Client: The target is methylated-DNA--protein-cysteine methyltransferase.

Target sequence: MFYRYLPSPLGPLLLAGDDQGLRMLHMDAAQPWELAEDWQPASNQLDDVARQLDQYFARQREQFEVRLAPQGTPFQREVWQALQRIPYGTTCSYGELAQAIGNPRSVRAVGTANGANPIAIIIPCHRVIGSNGTLTGFAGGIERKQILLELEGTWLI

Starting minibinder sequence: MIRLVDFGYNEDDNFYYFEFEDDDGRYIVVLIDADEDDLDDPDNWEFYGRADDFDDDEKEEVVSMAADIVRRVRR

Predicted starting complex, target first:
């Protein structure tokens, strides 16, 4: 696993990936060196992902062109694939996401899977909100979710 | 063979969840409210994923496995 930190308006981001693709984007990155022992600093393997994230935060990129390799259960991966279809600058409800995966009553299970997203921002779990604009079920915390939505031009109540 | 691939407790909405997968790549998600006293009744469980691909005997099997885990964590 190759890793790097990236400064951002949300604080330091931790990126990690391998030859299969990007595996992790964590927004709650603490100090450097709180990593698994077999992880190695990236030389240039994550430079393209970092560049695209810089463009995104500068409002110069709305879509990512990154090979993703998130690890999870079959249900989690279906939810994360459905998340990737939510357009920049829009939102959907947990109920709409449940319907999109063919399990319209699975709102609670979908919320759990949304919160388990290992690749924040690029798999846009922040674009899922409660039907009245509530900001629940987001791994990076409510404040970071609000920052991401405001960056994308999405107005909240 | 049907095997457990994920389980947990959601504190915000007070439920247990389980995901099972078989050797053919079928998967089923089952949920139960944490306050439910009758864990052996399949009608008290919610079924998601590819649940329509599982018959009643298979659903009873996953409920039995999940119920055993809920009983252990309640103690």
């Amino acid at each position: 696993m190759f890793y790097r930190y990236l400064p951002s308006p949300l604080g330091p981001l931790l990126l990690a990936g391998d030859d299969q693709g990007l595996r992790m984007l964590h927004m709650d990155a603490a100090q450097p060196w709180e990593l698994a022992e077999d992880w190695q600093p990236a030389s240039n393997q994550l430079d393209d992902v970092a560049r695209q994230l810089d463009q995104y935060f500068a409002r110069q990129r709305e879509q990512f062109e990154v090979r993703l390799a998130p690890q999870g259960t079959p249900f989690q991966r279906e939810v994360w694939q459905a998340l990737q279809r939510i357009p920049y600058g829009t939102t959907c409800s947990y109920g709409e996401l449940a319907q999109a995966i063919g399990n319209p009553r699975s709102v609670r299970a979908v919320g759990t899977a949304n919160g388990a997203n290992p690749i924040a921002i690029i798999i846009p779990c922040h674009r899922v909100i409660g039907s009245n604009g509530t900001l629940t079920g987001f791994a990076g915390g409510i404040e970071r979710k609000q920052i991401l939505l405001e960056l994308e031009g999405t107005w909240l109540i | 063979m049907i095997r457990l691939v994920d389980f947990g407790y959601n504190e915000d909405d007070n439920f247990y969840y389980f995901e099972f997968e078989d050797d053919d790549g079928r998967y089923i998600v089952v949920l139960i409210d944490a306050d439910e006293d009758d864990l052996d009744d399949p009608d008290n469980w919610e079924f998601y994923g590819r649940a329509d691909d599982f018959d009643d005997d298979e659903k009873e099997e996953v409920v039995s496995m999940a119920a055993d885990i809920v009983r252990r964590v309640r103690r």

Consultant: All structures and outcomes discussed here are computed predictions, not measurements.

Client: What does E46D do to the binder?

Consultant: E46, on the fourth strand, has no assignable contacts, because the starting design has no reliable placement on the target. The predicted effect is negative. The shorter aspartate leaves the placement uncertain, so contacts offer no explanation. The starting design remains the template, meaning the best design so far.

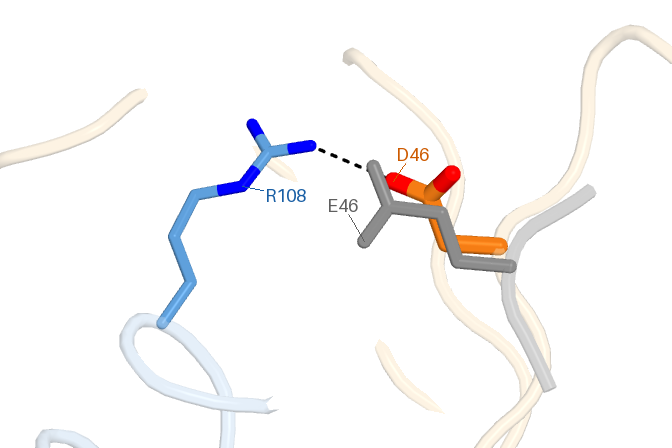
Binder edit E46D near target R108, with the old side chain gray, the new one orange and the target blue. Here and below, any dashes link polar atoms that lie close in one sampled model; the text goes by what most predictions agree on, which may be fewer bonds.

Client: What about E19W/Y27R?

Consultant: These positions lie on the binder's second and third strands, also without known partners. The variant is predicted to bind worse and is set aside. It too lacks a dependable pose, and the two edits cannot be judged separately.

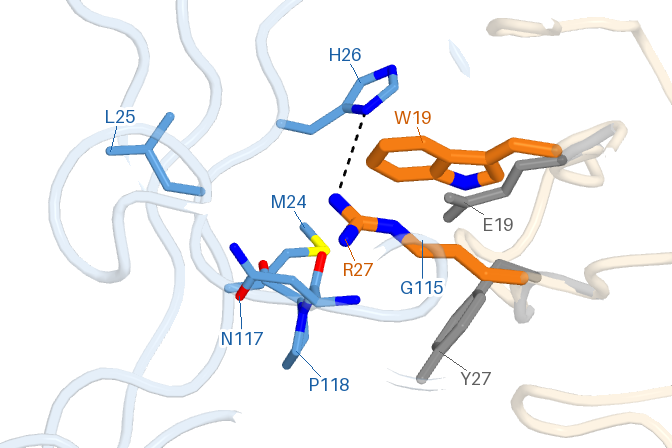
E19W/Y27R, with the old binder laid onto the new pose, near target M24, L25, H26, G115, N117 and P118.

Client: And D6N/I32W?

Consultant: Neither D6 on the binder's first strand nor I32 on its third has a defined contact beforehand. This variant is predicted to bind better and becomes the template. A credible pose emerges, with N6 grazing target T73 and Q76, while W32 makes no lasting target contact. Removing a charge at the interface edge may help, or tryptophan may alter the binder's own packing, but neither edit can take sole credit.

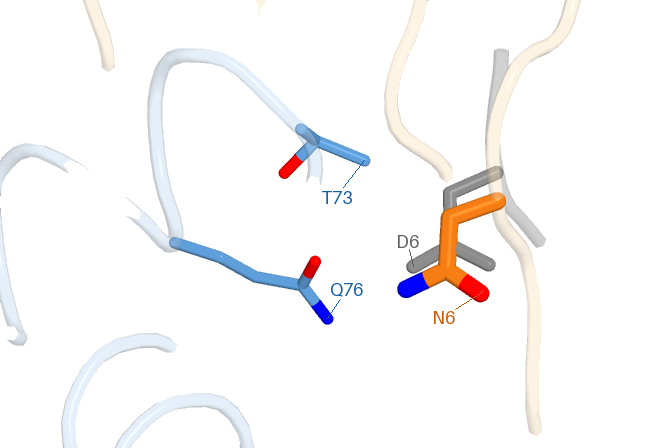
D6N beside target T73 and Q76.

Client: How does E46W fare on that template?

Consultant: Binder E46 now forms a salt bridge with target R108. The predicted effect of replacing it is strongly negative, so E46 stays. The variant no longer docks convincingly, probably because a bulky, neutral ring cannot supply the charge that pairs with arginine.

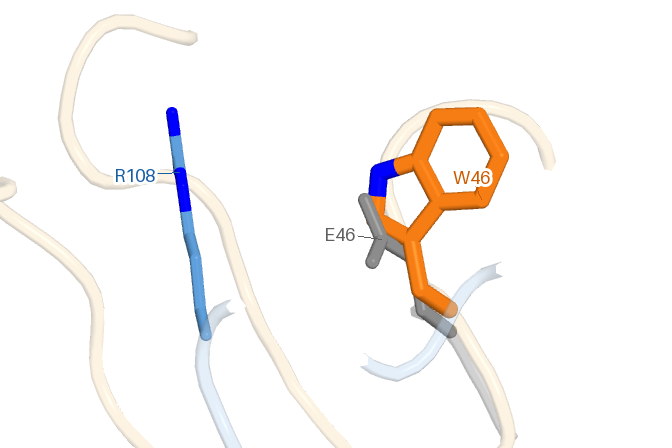
E46W beside target R108.

Client: What happens with E60A?

Consultant: E60 sits on the binder's helix and has no consistent contact with the target. Predicted binding is essentially unchanged, and the edit is not kept. Alanine finds no partner either, which suggests that a glutamate's value depends on where it sits.

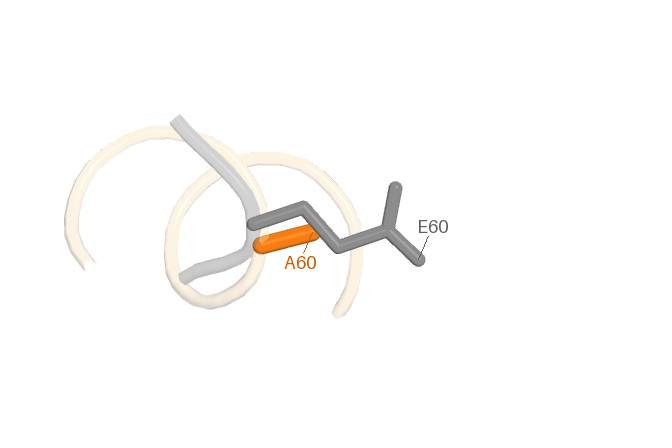
E60A, with no target residue close enough to draw.

Client: What about Y17H/Y48H?

Consultant: Binder Y17, on the second strand, rests against target T112. Binder Y48, on the fourth, lies against target R105 and S106 and hydrogen-bonds to the R105 backbone. Together the edits have a negative predicted effect, leaving the template as it is. Both histidines keep the packing partners, but the hydrogen bond disappears. That loss need not be the cause, since two rings shrink at once.

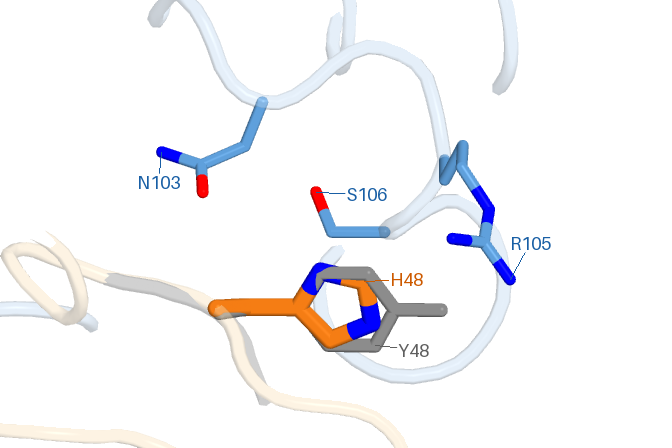
Y48H among target N103, R105 and S106.

Client: And F15Y?

Consultant: F15, on the binder's second strand, leans on target R108. The variant is predicted to bind far worse and is dropped. Tyrosine adds only a hydroxyl, yet the complex loses its defined arrangement. There may be no room or hydrogen-bonding partner for a polar group at the tip of this ring.

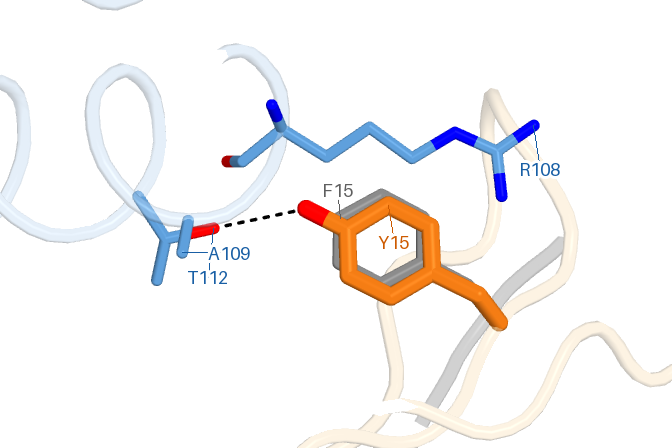
F15Y near target R108, A109 and T112.

Client: How does V5I/Y48H compare?

Consultant: V5, on the binder's first strand, touches target T73, while binder Y48 has its packing against target R105 and S106 and its backbone hydrogen bond. The predicted effect is positive, and both edits enter the template. I5 and H48 retain the packing, although the hydrogen bond goes, as does a contact between binder E19 and target F75. That bond therefore seems dispensable. Isoleucine's extra carbon may fit better against target T73, but its contribution is not isolated.

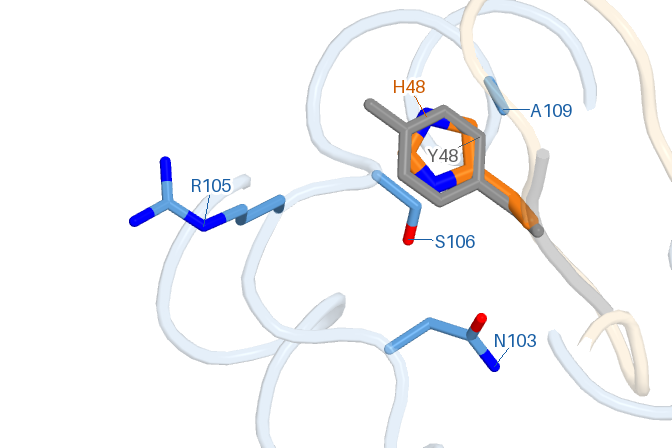
Y48H with target N103, R105, S106 and A109.

Client: What does H48F do?

Consultant: Binder H48 sits against target R105 and S106. With phenylalanine there, the design is predicted to bind worse, so histidine stays. F48 touches the same residues, which hints that chemistry makes the difference: a ring with polar atoms may suit an arginine and a serine better than a pure hydrocarbon does.

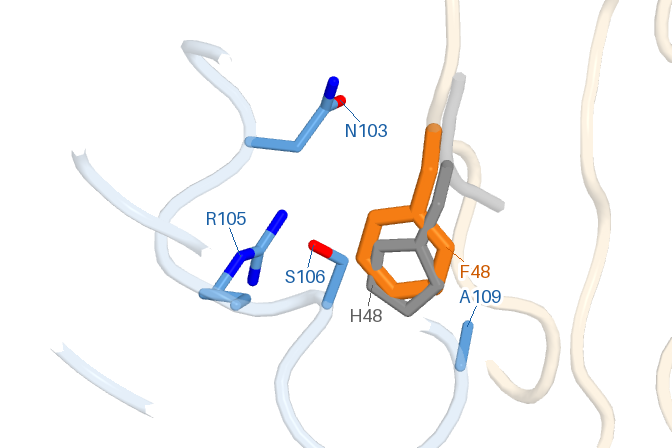
H48F with target N103, R105, S106 and A109.

Client: What about G8V?

Consultant: G8, on the binder's first strand, has no persistent target contact. The variant is predicted to bind better, and V8 joins the template. Valine makes no steady contact in this model either, but binder E19 regains its packing against target F75. Because valine favors strands and glycine is flexible, a firmer sheet is a plausible indirect cause.

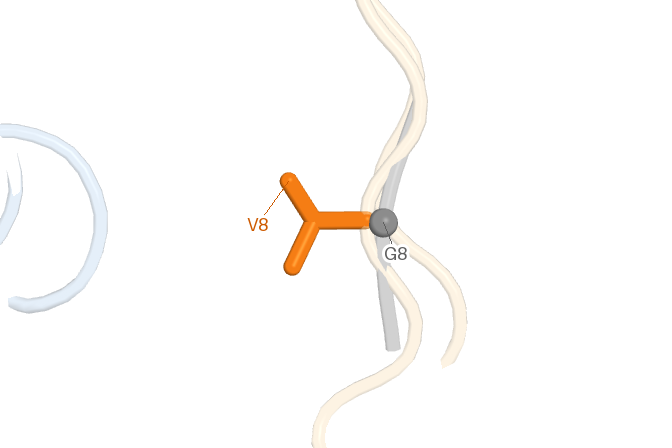
G8V, with no target residue near enough to show.

Client: And L31Y?

Consultant: L31, on the binder's third strand, only brushes target A109. Here the predicted effect is strongly negative, and leucine is retained. No trustworthy pose remains with tyrosine. A light contact need not mean spare room, and the longer, rigid side chain may hold the two surfaces apart.

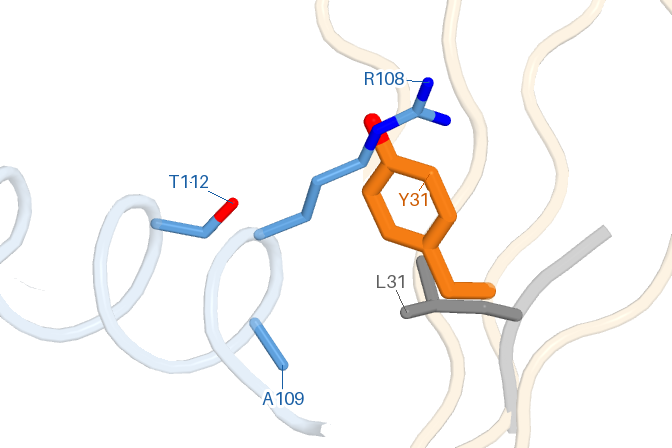
L31Y near target R108, A109 and T112.

Client: What comes of F15I/V29E?

Consultant: Binder F15 contacts target R108, and V29, on the binder's third strand, nestles against target F75. This variant is predicted to bind much worse, so neither edit is kept. Its position on the target becomes uncertain. Losing a flat ring beside arginine could be costly, as could burying a charge against phenylalanine, and the pair does not separate these explanations.

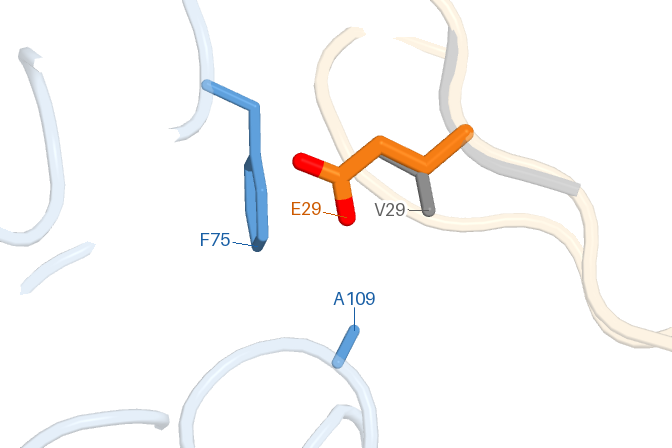
V29E near target F75 and A109, with the variant laid onto the earlier design's pose.

Client: How about N6D/V29I?

Consultant: In the template, N6 rests on target T73 and V29 on target F75. The predicted effect is negative and large, and the template stands. Yet both contacts persist, D6 adds a hydrogen bond to target Q76, and binder E19 adds one to the backbone of target F75. The contacts do not explain the result. The restored charge or the extra bulk might cost more than those bonds return.

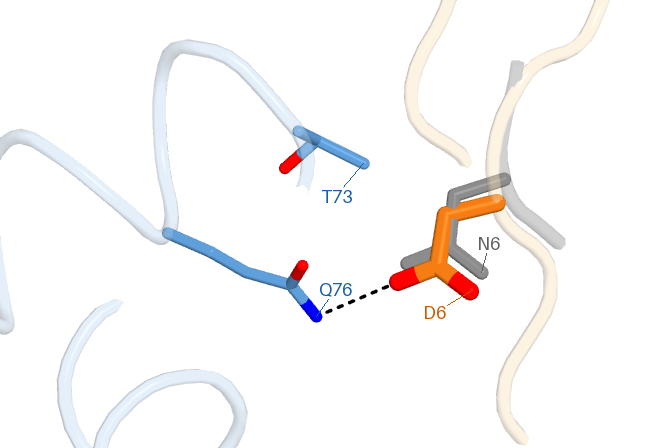
N6D beside target T73 and Q76.

Client: What does Y17H do by itself?

Consultant: Binder Y17 now lies against target A109 and T112. The variant is predicted to bind better and takes over as the template. H17 keeps both partners, so the smaller ring may fit more comfortably against this target helix. The binder now carries both histidines from the unfavorable Y17H/Y48H pair, but alongside I5 and V8, which suggests that their effect depends on the surrounding sequence.

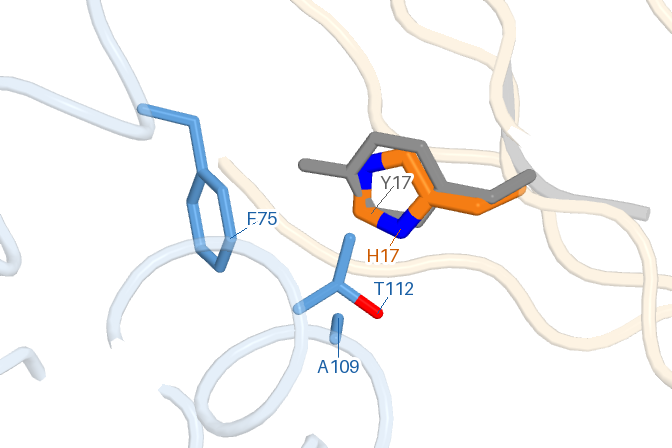
Y17H near target F75, A109 and T112.

Client: And I5N/V29Q?

Consultant: Binder I5 meets target T73, and binder V29 meets target F75. With these edits the design is predicted to bind far worse, and both are discarded. The binder has no well-defined seat on the target. Two branched, hydrophobic side chains become polar amides, which could weaken both the packing and the strands, though either edit might dominate.

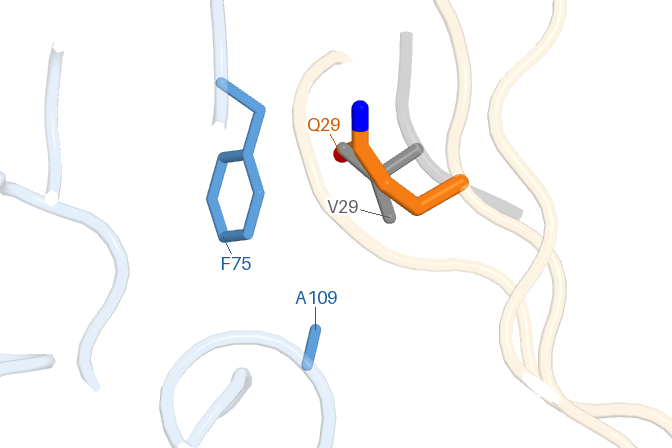
V29Q near target F75 and A109.

Client: What about D57S/I69T?

Consultant: Both residues belong to the binder's helix, and neither engages the target consistently. The predicted effect is about neutral, so the template is unchanged. Serine and threonine also stay out of contact, probably because the binder presents its sheet to the target.

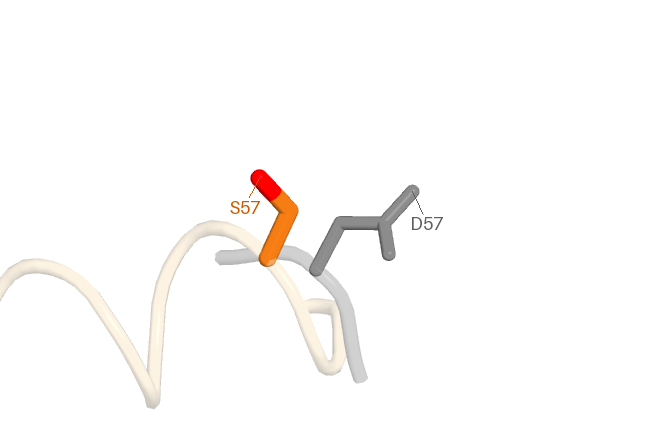
D57S, with no target residue within drawing range.

Client: How does V73A fare?

Consultant: Binder V73 is another helix residue without a regular target partner. The variant is predicted to bind about as well as the template and is not adopted. Alanine adds no contact, and the interface appears indifferent to this trimming.

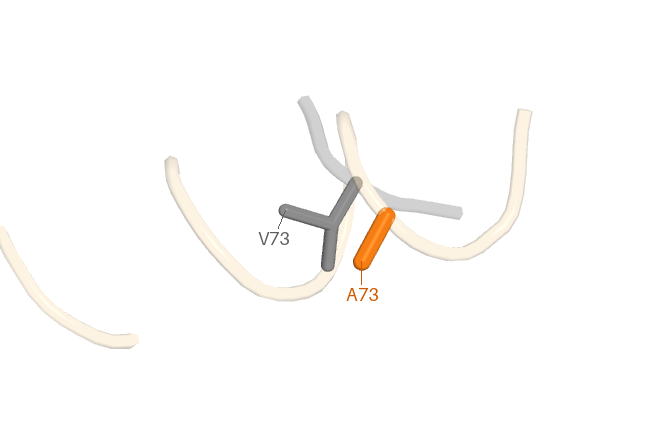
V73A, with no target residue close enough to appear.

Client: What happens with H48T/G49Y?

Consultant: Binder H48 packs against target R105 and S106, while G49, in the adjoining binder loop, hydrogen-bonds through its backbone to target N103. The predicted effect is strongly negative, and neither edit carries forward.

T48 hydrogen-bonds to target S106 and the R105 backbone. Y49 touches target F75, I101 and N103 and hydrogen-bonds to target E78, and binder H17 also reaches target F75. However, the backbone bond from position 49 is gone, binder L31 leaves target A109, and binder D33 loses its salt bridge to target R108. The new contacts may come at the price of shifting the binder away from more valuable ones.

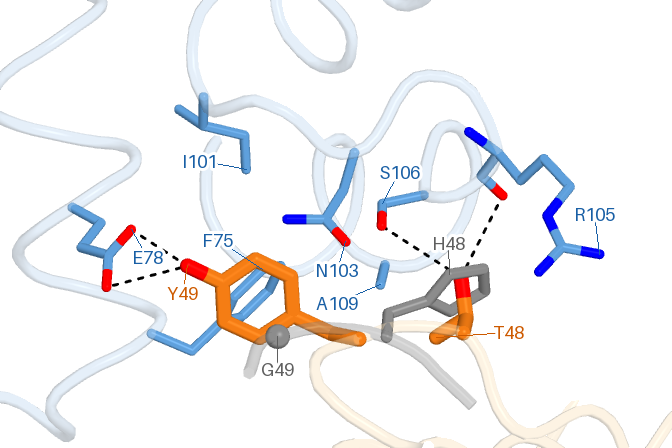
H48T/G49Y among target F75, E78, I101, N103, R105, S106 and A109.

Client: And R75Q?

Consultant: Binder R75, in the loop at the chain's end, has no stable target contact. Predicted binding stays about the same, and the template keeps arginine. Glutamine makes no lasting contact either, so this charge seems to matter little.

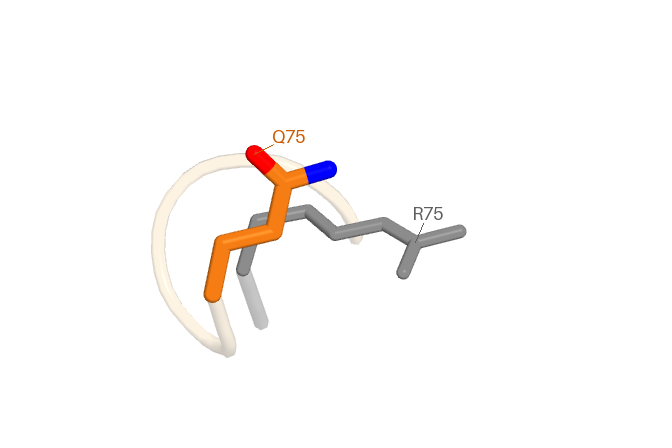
R75Q, with no target residue near enough to draw.

Client: Which design is best overall?

Consultant: The template carrying V5I/D6N/G8V/Y17H/I32W/Y48H. It is predicted to bind far better than the start, with a confidently modelled interface.

Final sequence: MIRLINFVYNEDDNFYHFEFEDDDGRYIVVLWDADEDDLDDPDNWEFHGRADDFDDDEKEEVVSMAADIVRRVRR

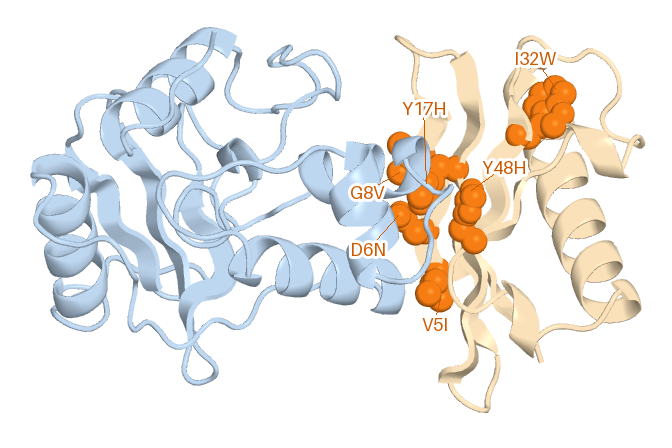
The whole final complex, with the target pale blue, the binder pale orange and side chains that differ from the start as orange spheres.

Client: So what does this target want from a binder?

Consultant: The predictions favor a sheet that spans two neighboring patches. At the first, binder I5 and N6 rest on target T73, binder E19 hydrogen-bonds to that threonine, and binder E19, Y27 and V29 gather around target F75. Binder Y27 also touches target P74 and hydrogen-bonds to target E78. The favored combination has branched hydrophobic side chains at positions 5 and 29 and a neutral amide at 6, although that evidence comes from paired edits.

At the second patch, target R108 takes salt bridges from binder D33 and E46 and packing from binder F15 and L31. Binder H17 and L31 cover target A109, and in the final model both V8 and H17 of the binder reach target T112. Binder H48 and G49 meet the target loop at N103, R105 and S106. Here the predictions favor keeping acids at 33 and 46, phenylalanine at 15, leucine at 31 and glycine at 49, with a strand-forming residue at 8 and, in this setting, small polar rings at 17 and 48.

They disfavor tryptophan at 46, tyrosine at 15 or 31, phenylalanine at 48, and each tested pair that replaces binder V29. Edits to the binder's helix and tail make little difference. Above all, predicted binding favors preserving the fit around target F75 and R108 over simply adding contacts.